Tuning a nanobody against a bacterial DUF1329 protein

The target is a bacterial DUF1329 domain-containing protein: MTRLPVVAFALLTAAAVEPQVLTELPRAANGRPDLSGVWQTLNTAHWNLEPHVSDYPVLLELGAQFAVPPGPGVVVGGEIPYLPEARAERDRRFENRLADDPEGKCYMGGVPRSTYMPYPFQILQNERDIVIYYQFATAFRRIFVDGKEEAPLDSWMGWSNGRWDGDTFVVEVTGLNGLTWLDRAGNYASGNARITERYTPLGPNHLQYEATIEDPTVFSRPWTIRMPLYRIVDEDFRVLEFKCEPYAEEKIYGHLRKPGTEPPAGASSR

The starting binder is a nanobody, numbered sequentially along its chain: QVQLQESGGGLVQAGGSLRLSCAASGSITSNDIVGWYRQAPGKQREFVAISWDTFTVSAGSVKGRFTISRDNAKNTVYLQMNSLEPEDTAVYYCNVNTRRGDYWGQGTQVTVSA

Predicted structure:
Amino acid sequence: MTRLPVVAFALLTAAAVEPQVLTELPRAANGRPDLSGVWQTLNTAHWNLEPHVSDYPVLLELGAQFAVPPGPGVVVGGEIPYLPEARAERDRRFENRLADDPEGKCYMGGVPRSTYMPYPFQILQNERDIVIYYQFATAFRRIFVDGKEEAPLDSWMGWSNGRWDGDTFVVEVTGLNGLTWLDRAGNYASGNARITERYTPLGPNHLQYEATIEDPTVFSRPWTIRMPLYRIVDEDFRVLEFKCEPYAEEKIYGHLRKPGTEPPAGASSR
Amino acid sequence: QVQLQESGGGLVQAGGSLRLSCAASGSITSNDIVGWYRQAPGKQREFVAISWDTFTVSAGSVKGRFTISRDNAKNTVYLQMNSLEPEDTAVYYCNVNTRRGDYWGQGTQVTVSA
């Protein structure tokens, strides 16, 4: 009697993991994946999309508050392919991030940034379309499935036309106002950006999220971020209203802001 | 093209109630998102409430006090505002988001006196 027959029996009982099939990918009445639920990321992408080391807070007197954790990055291939002038602009944004980052002023996160902010979001799906409610800045996105309309105006959250590609939900995003940053490190795109998001179910509680960013005025080629999204499975959980406190931030370190860093006119109307 | 016209704003004392109406020039369906937003002087426009299909969401600052509703047969969106506070003073905007576009009203002033 060898241990191989017992291992083969254990593998057969592991093959009876068909109970994981009982948690099959949820499906809507139209047979598409049901992406409805509360989701979040677990990474450091909102600090920097590229690989990054631990760093001090922008103001040393803050101690651990706003200190930068290390992270492997989420950019496929590791590097954002900036054009030379755009890289200089990213570096200028980084140097001025205390005063200039729209997050610090409680503007909407835009796309894709809202997805990897360290706050949950809710996907709502009906027979026709998808709506996403983001805790950060209480932002909403309407995603028109099989939509063909162009963005009527530029906005913080842009205009989203979606389609199904098998079990992957694909979203084409345009009409961004170019005022958002992609992270706290000053990474950015312009209002010319076209963003393709892909939501691919990996199981009932996990999605692979990809966003491909095209902006020939900023980047030498299209580039992609990739990360898992995790379902919050607590059925009593609700996406909380997020009160961004620009007044509290202003009280803590507003006296260190450079003059002329007020919000751009009209930016919040979208 | 959908044109939106808000009405029902005005001056009210704290603790009072108002009902805002938003008349749309075109059809509103359950798959259209209808919403209310507000902007106080010197502040960013903020979310108040939306309705989409069977889903509604209200801002935490107005939850339990404000109720969005809709009458699709009349192409009208409502905001019932109860227990009004001075902090509710703003211009209130109606929004309808459709497959063909995103439409806004011109706003109606709500002023809540202490």

All structures and changes in binding described here are computed predictions, not measurements.

The first trial pairs N31S in CDR1 with I50P in CDR2, and the pair appears to impair predicted binding. Binder N31 hydrogen-bonds to target D129, rests against R128 and makes a backbone hydrogen bond to R142, whereas serine keeps no stable contact. Proline at binder position 50 still meets target F140, but the nanobody docks differently. We cannot divide the blame between the two replacements, and the starting design remains the baseline.

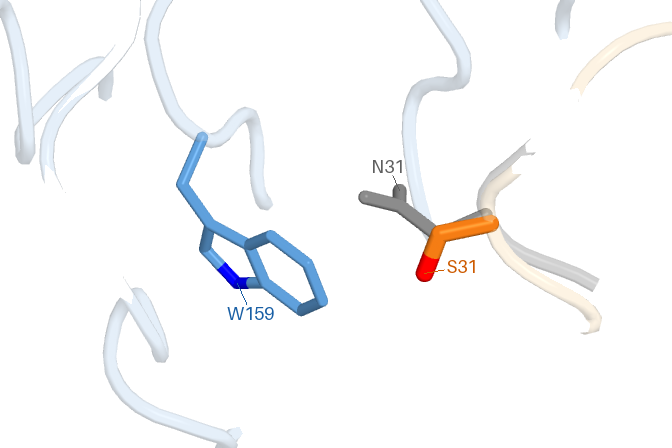
N31S near target W159, with the old binder laid onto the new pose, the old side chain gray, the new one orange and target residues blue. Dashes in these pictures mark polar contacts in a single prediction; the text follows the consensus of the predictions, so the two can differ.

Consider I33E, in CDR1. Relative to the baseline, predicted affinity is sharply lowered. The binder's isoleucine lies against target V131 and R142, but with glutamate there is no reliable pose from which to read contacts. A nearby arginine might seem to invite an acid, yet the likely lesson is that a charge is costly against the nonpolar V131.

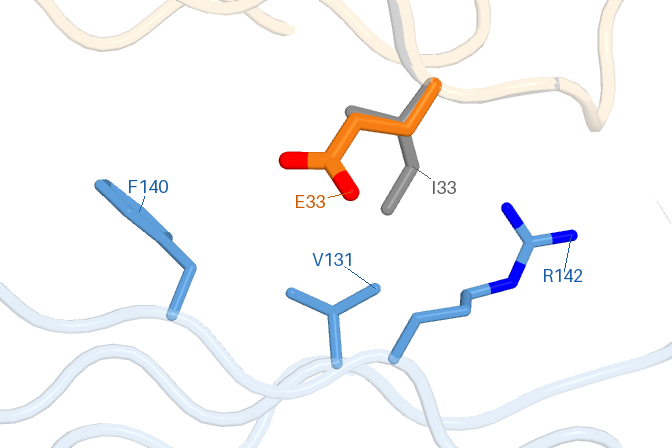
I33E laid onto the earlier design's pose, with target V131, F140 and R142.

N31K yields a binder predicted to be equivalent to the baseline. Lysine gives up the asparagine's hydrogen bonds and lies against target R128, bringing two positive charges together. The pose shifts, however, and binder N97 and T98 gain hydrogen bonds to target R142, which may offset the losses. A tie leaves the baseline unchanged.

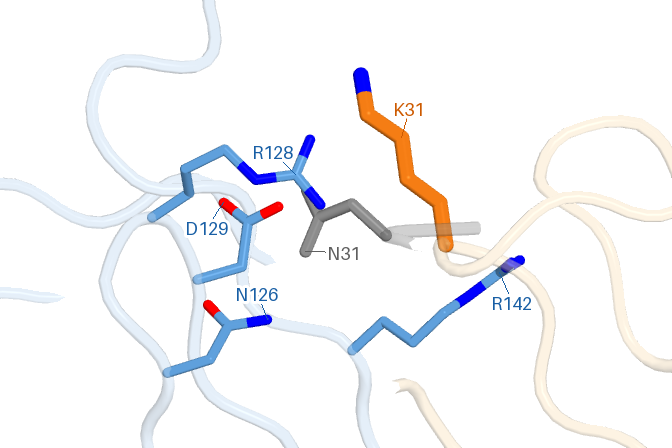
N31K with target N126, R128, D129 and R142.

In models of the complex, the N31Y variant binds less favorably than the baseline. Tyrosine keeps the contact with target R128 and the backbone bond to R142, but hydrogen-bonds to E127 in place of D129. Lysine also loses the D129 bond, without a net penalty, so that loss is not a full explanation. The rigid, bulky ring may be harder to accommodate in this polar loop.

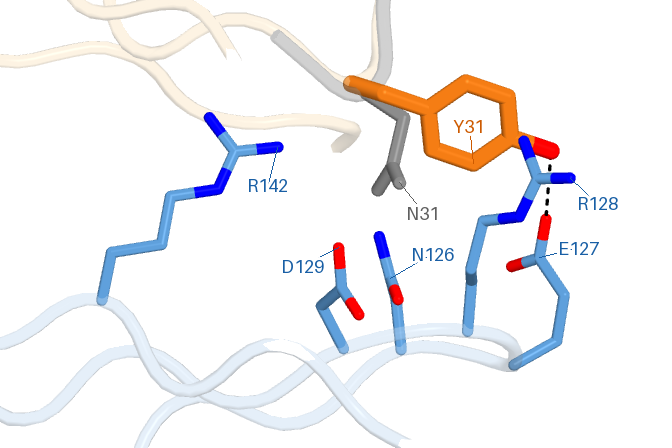
N31Y with target N126, E127, R128, D129 and R142.

For F55Y, in CDR2, predicted affinity improves over the baseline. The binder's phenylalanine sits against target L124. Tyrosine preserves that contact, extends it to Q125 and adds a hydrogen bond to the Q125 backbone. The added hydroxyl plausibly finds a polar partner on the strand without sacrificing the ring's nonpolar contact. Y55 joins the baseline.

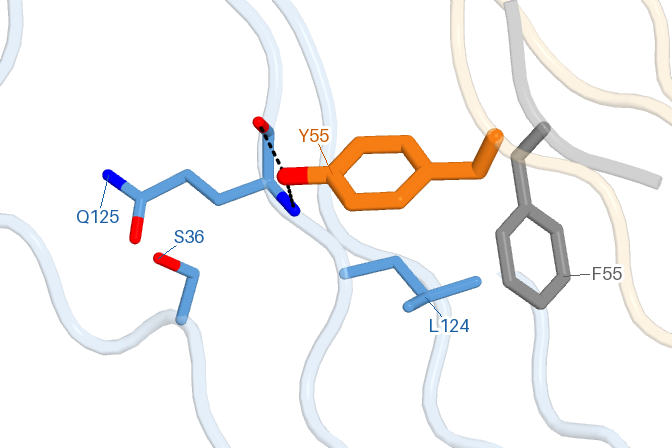
F55Y with target S36, L124 and Q125.

The combined effect of S30D, Y55F and T56I on predicted binding is neutral. Returning binder position 55 to phenylalanine removes the hydrogen bond to target Q125, though the ring still contacts L124 and Q125. In CDR1, D30 only grazes target R128, and in CDR2, position 56 has no stable contact before or after. Since phenylalanine alone fares worse than tyrosine, the other two replacements may be compensating. The baseline stays as it is.

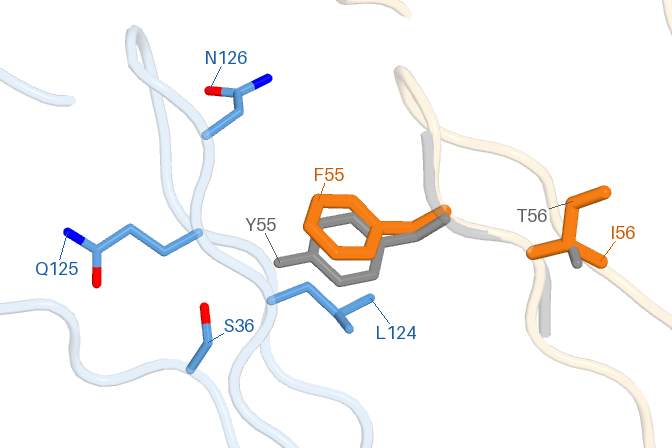
Y55F and T56I with target S36, L124, Q125 and N126.

V57T, in CDR2, appears to have no real effect on predicted binding. Threonine is about the size of valine, keeps its contact with target Y133 and also reaches F140. Meanwhile, binder Y55 loses its contact and hydrogen bond with target Q125. The gain and the loss may cancel, and valine is kept.

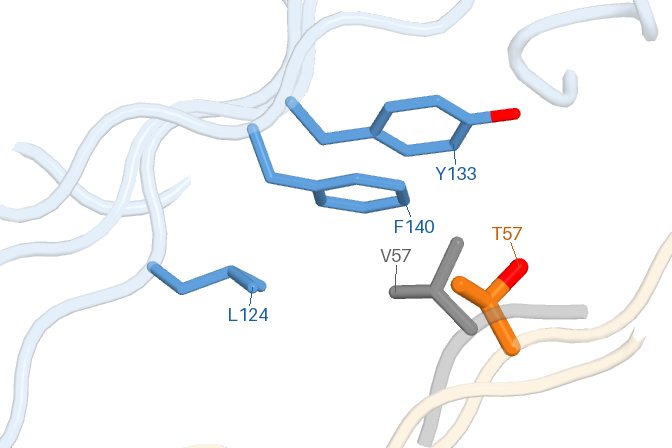
V57T with target L124, Y133 and F140.

Consider V57I at the same site. Predicted affinity is raised relative to the baseline. Isoleucine contacts target Y133 just as valine does, so the contacts alone do not explain the gain. One reasonable inference is that an extra carbon fills the space beside the aromatic ring better than either valine or threonine can. I57 is carried forward.

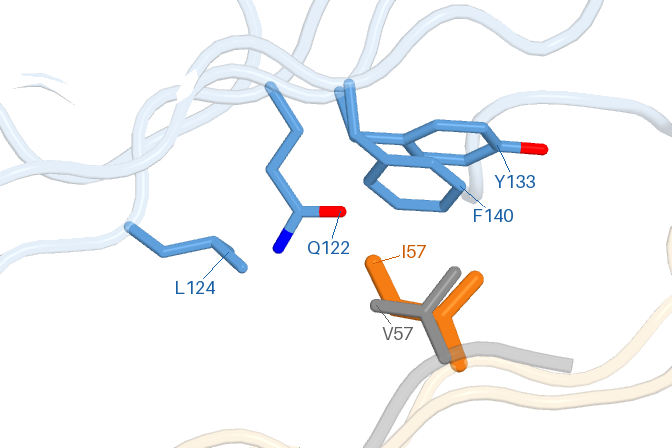
V57I with target Q122, L124, Y133 and F140.

N31D yields a binder with about the same predicted affinity as the baseline, in which N31 now hydrogen-bonds to both target N126 and D129. Aspartate loses those two bonds and sits near the like-charged D129, but keeps the backbone bond to R142 and adds a salt bridge to it. Binder R99 also gains a salt bridge to target D129 while approaching the positive R128 and R142. Attractions and repulsions seem to balance in this mixed-charge patch, and N31 stays.

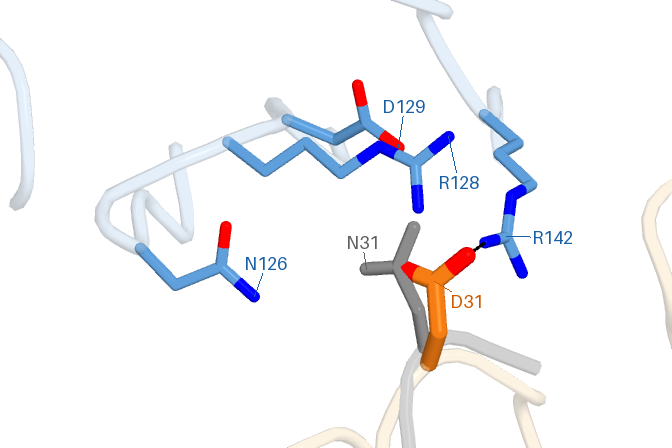
N31D with target N126, R128, D129 and R142.

In the modelled complex, the R100H variant binds about as favorably as the baseline. This CDR3 arginine only brushes target P152, and histidine only brushes E149, which suggests that the position contributes little. The salt bridge between binder R99 and target D129 appears here too, without a net benefit. The replacement is not adopted.

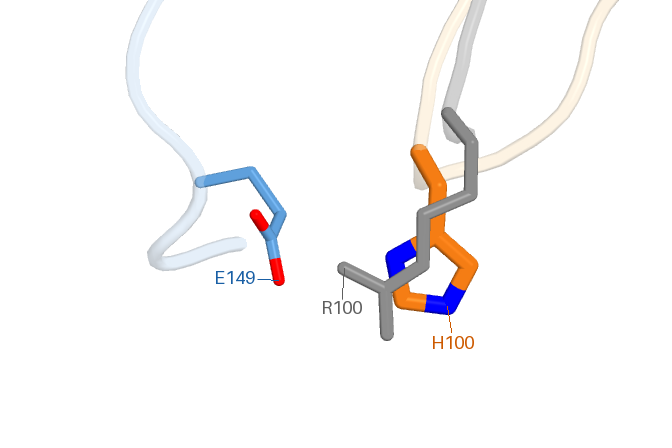
R100H with target E149.

With S30D and T56I together, predicted affinity improves over the baseline. Neither binder position holds a stable contact with the target before or after. R99 again gains its salt bridge to target D129, but the same bridge accompanies the two preceding ties, so the contacts leave the gain unexplained. The result fits the idea that this pair offset Y55F earlier, although we cannot say which member matters. Both enter the baseline.

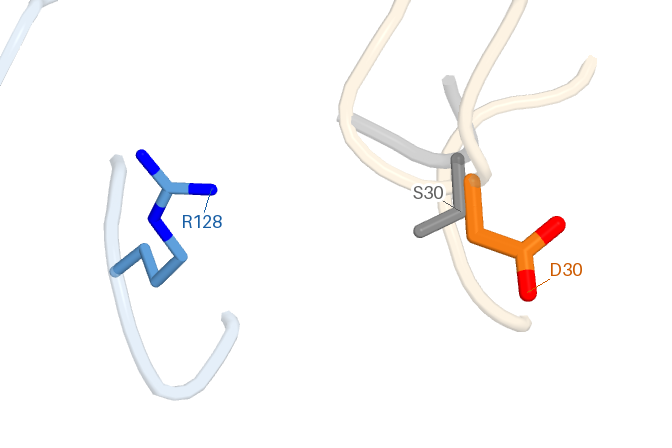
S30D with target R128.

The effect of D53G, in CDR2, on predicted binding is detrimental. The binder's aspartate lies against target N126 and hydrogen-bonds to it, and glycine has no side chain to do either. A new contact between binder I57 and target F140 does not make up the difference. The lost polar contact is the likely cause, perhaps along with a more flexible loop, and D53 is retained.

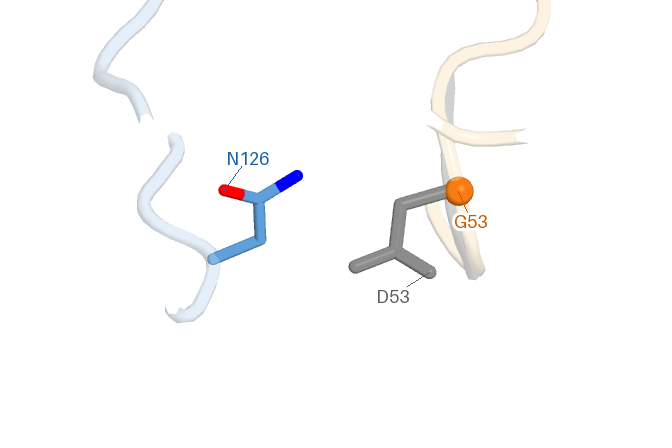
D53G with target N126.

R99Y, in CDR3, appears to impair predicted binding. The binder's arginine does two jobs, lying against target F144 and forming a salt bridge with D129. Tyrosine keeps the F144 contact but has no positive charge to offer. The site seems to prefer a side chain that can serve both the ring and the acid, so R99 stays.

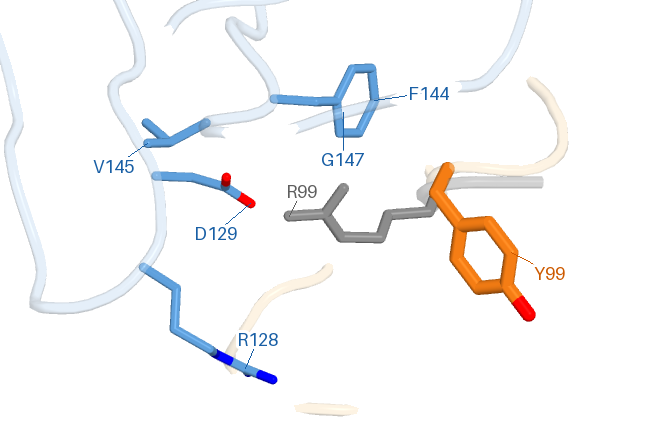
R99Y with target R128, D129, F144, V145 and G147.

Consider N31Y on the present baseline. Predicted affinity is lowered. Tyrosine trades the asparagine's hydrogen bonds with target N126 and D129 for a single one with E127, while the R128 contact and the backbone bond to R142 persist. The replacements adopted since its first trial have evidently not made this site more welcoming to the ring.

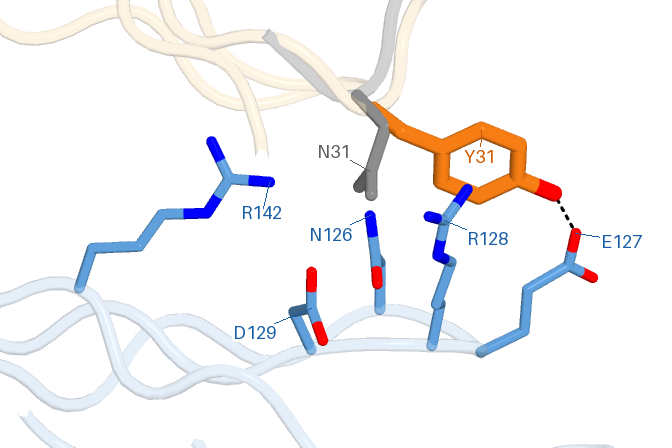
N31Y with target N126, E127, R128, D129 and R142.

I33L, T54E and T98N, applied together, yield a binder predicted to be tighter than the baseline. Leucine keeps the nonpolar contact with target V131 and gives up the one with R142, against which binder N97 now rests. Position 54 in CDR2 has no stable contact in either form. In CDR3, T98 skims target F144, and N98 lightly touches R142 and W159 as well. The gain may reflect a better fit around R142, but no single replacement can take the credit. All three are carried forward.

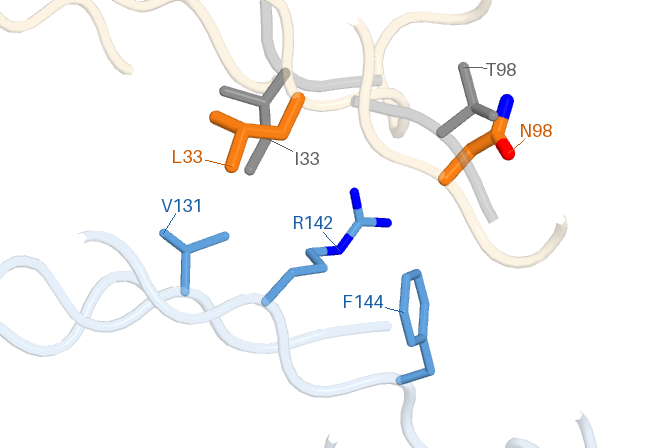
I33L and T98N with target V131, R142 and F144.

Modelled on this new baseline, the N31Y variant binds less favorably. The ring now lies against target N126, E127 and R128, and again bonds to E127 at the expense of the hydrogen bonds to N126 and D129. Elsewhere, binder W52 gains contact with target R142, while binder R99 comes close to the like-charged R128. Touching more of the target does not necessarily mean fitting it better, and N31 is kept.

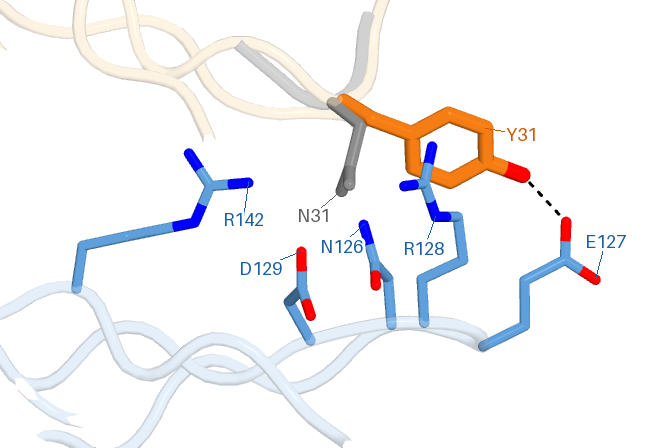
N31Y with target N126, E127, R128, D129 and R142.

With N31Y, Y55K and N97I combined, predicted affinity falls far below the baseline. Y31 makes the familiar exchange of hydrogen bonds. K55 still reaches target L124 but loses the bond to the Q125 backbone. In CDR3, I97 contacts target R142 and F144 but lacks the backbone bond that N97 makes to R142. The drop exceeds that for N31Y alone, suggesting a further cost from one or both of the other replacements, and none is adopted.

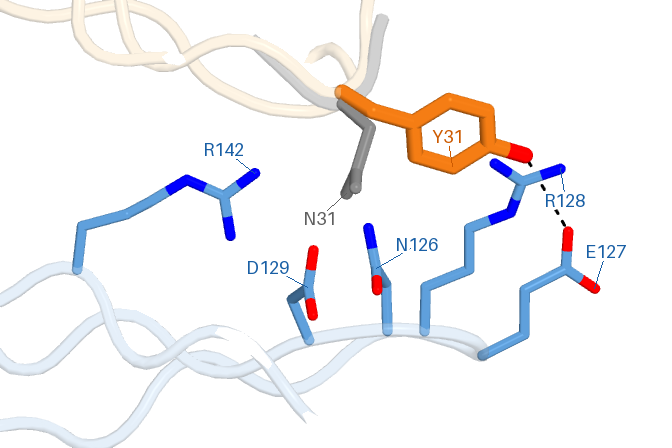
N31Y with target N126, E127, R128, D129 and R142.

The best design carries S30D, I33L, T54E, F55Y, T56I, V57I and T98N. It has a confidently modelled interface and is predicted to bind far better than the starting nanobody.

Its sequence is: QVQLQESGGGLVQAGGSLRLSCAASGSITDNDLVGWYRQAPGKQREFVAISWDEYIISAGSVKGRFTISRDNAKNTVYLQMNSLEPEDTAVYYCNVNNRRGDYWGQGTQVTVSA

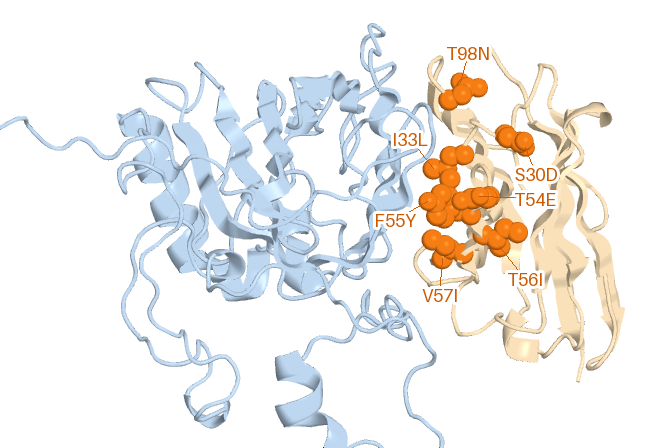
The final complex, with the target pale blue, the binder pale orange and side chains that differ from the start shown as orange spheres.

For this target, the predictions favor nonpolar side chains over the strand residues L124, V131, Y133 and F140. Binder L33 covers V131, F47 and I50 meet F140, and I57, preferred to valine or threonine, touches L124, Y133 and F140. Tyrosine suits binder position 55, where it contacts target L124 and bonds to the Q125 backbone. Binder W52 spans the target from L124 to V131, and the framework backbone at G60 and S61 bonds to target E241, though these contacts are not tested by replacement.

Around target N126, D129 and R142, the predictions favor polar partners: an aspartate at binder position 53, an arginine at 99 that pairs with D129 and lies against F144, and an asparagine at 31, where lysine or aspartate is tolerated without gain. Binder N97 adds a backbone bond to R142. The choices to avoid, on these predictions, are glutamate at 33, tyrosine at 31 or 99, and glycine at 53. Binder positions 30, 54, 56 and 98 make little or no direct contact and help only as members of the groups tested, so their individual preferences remain open.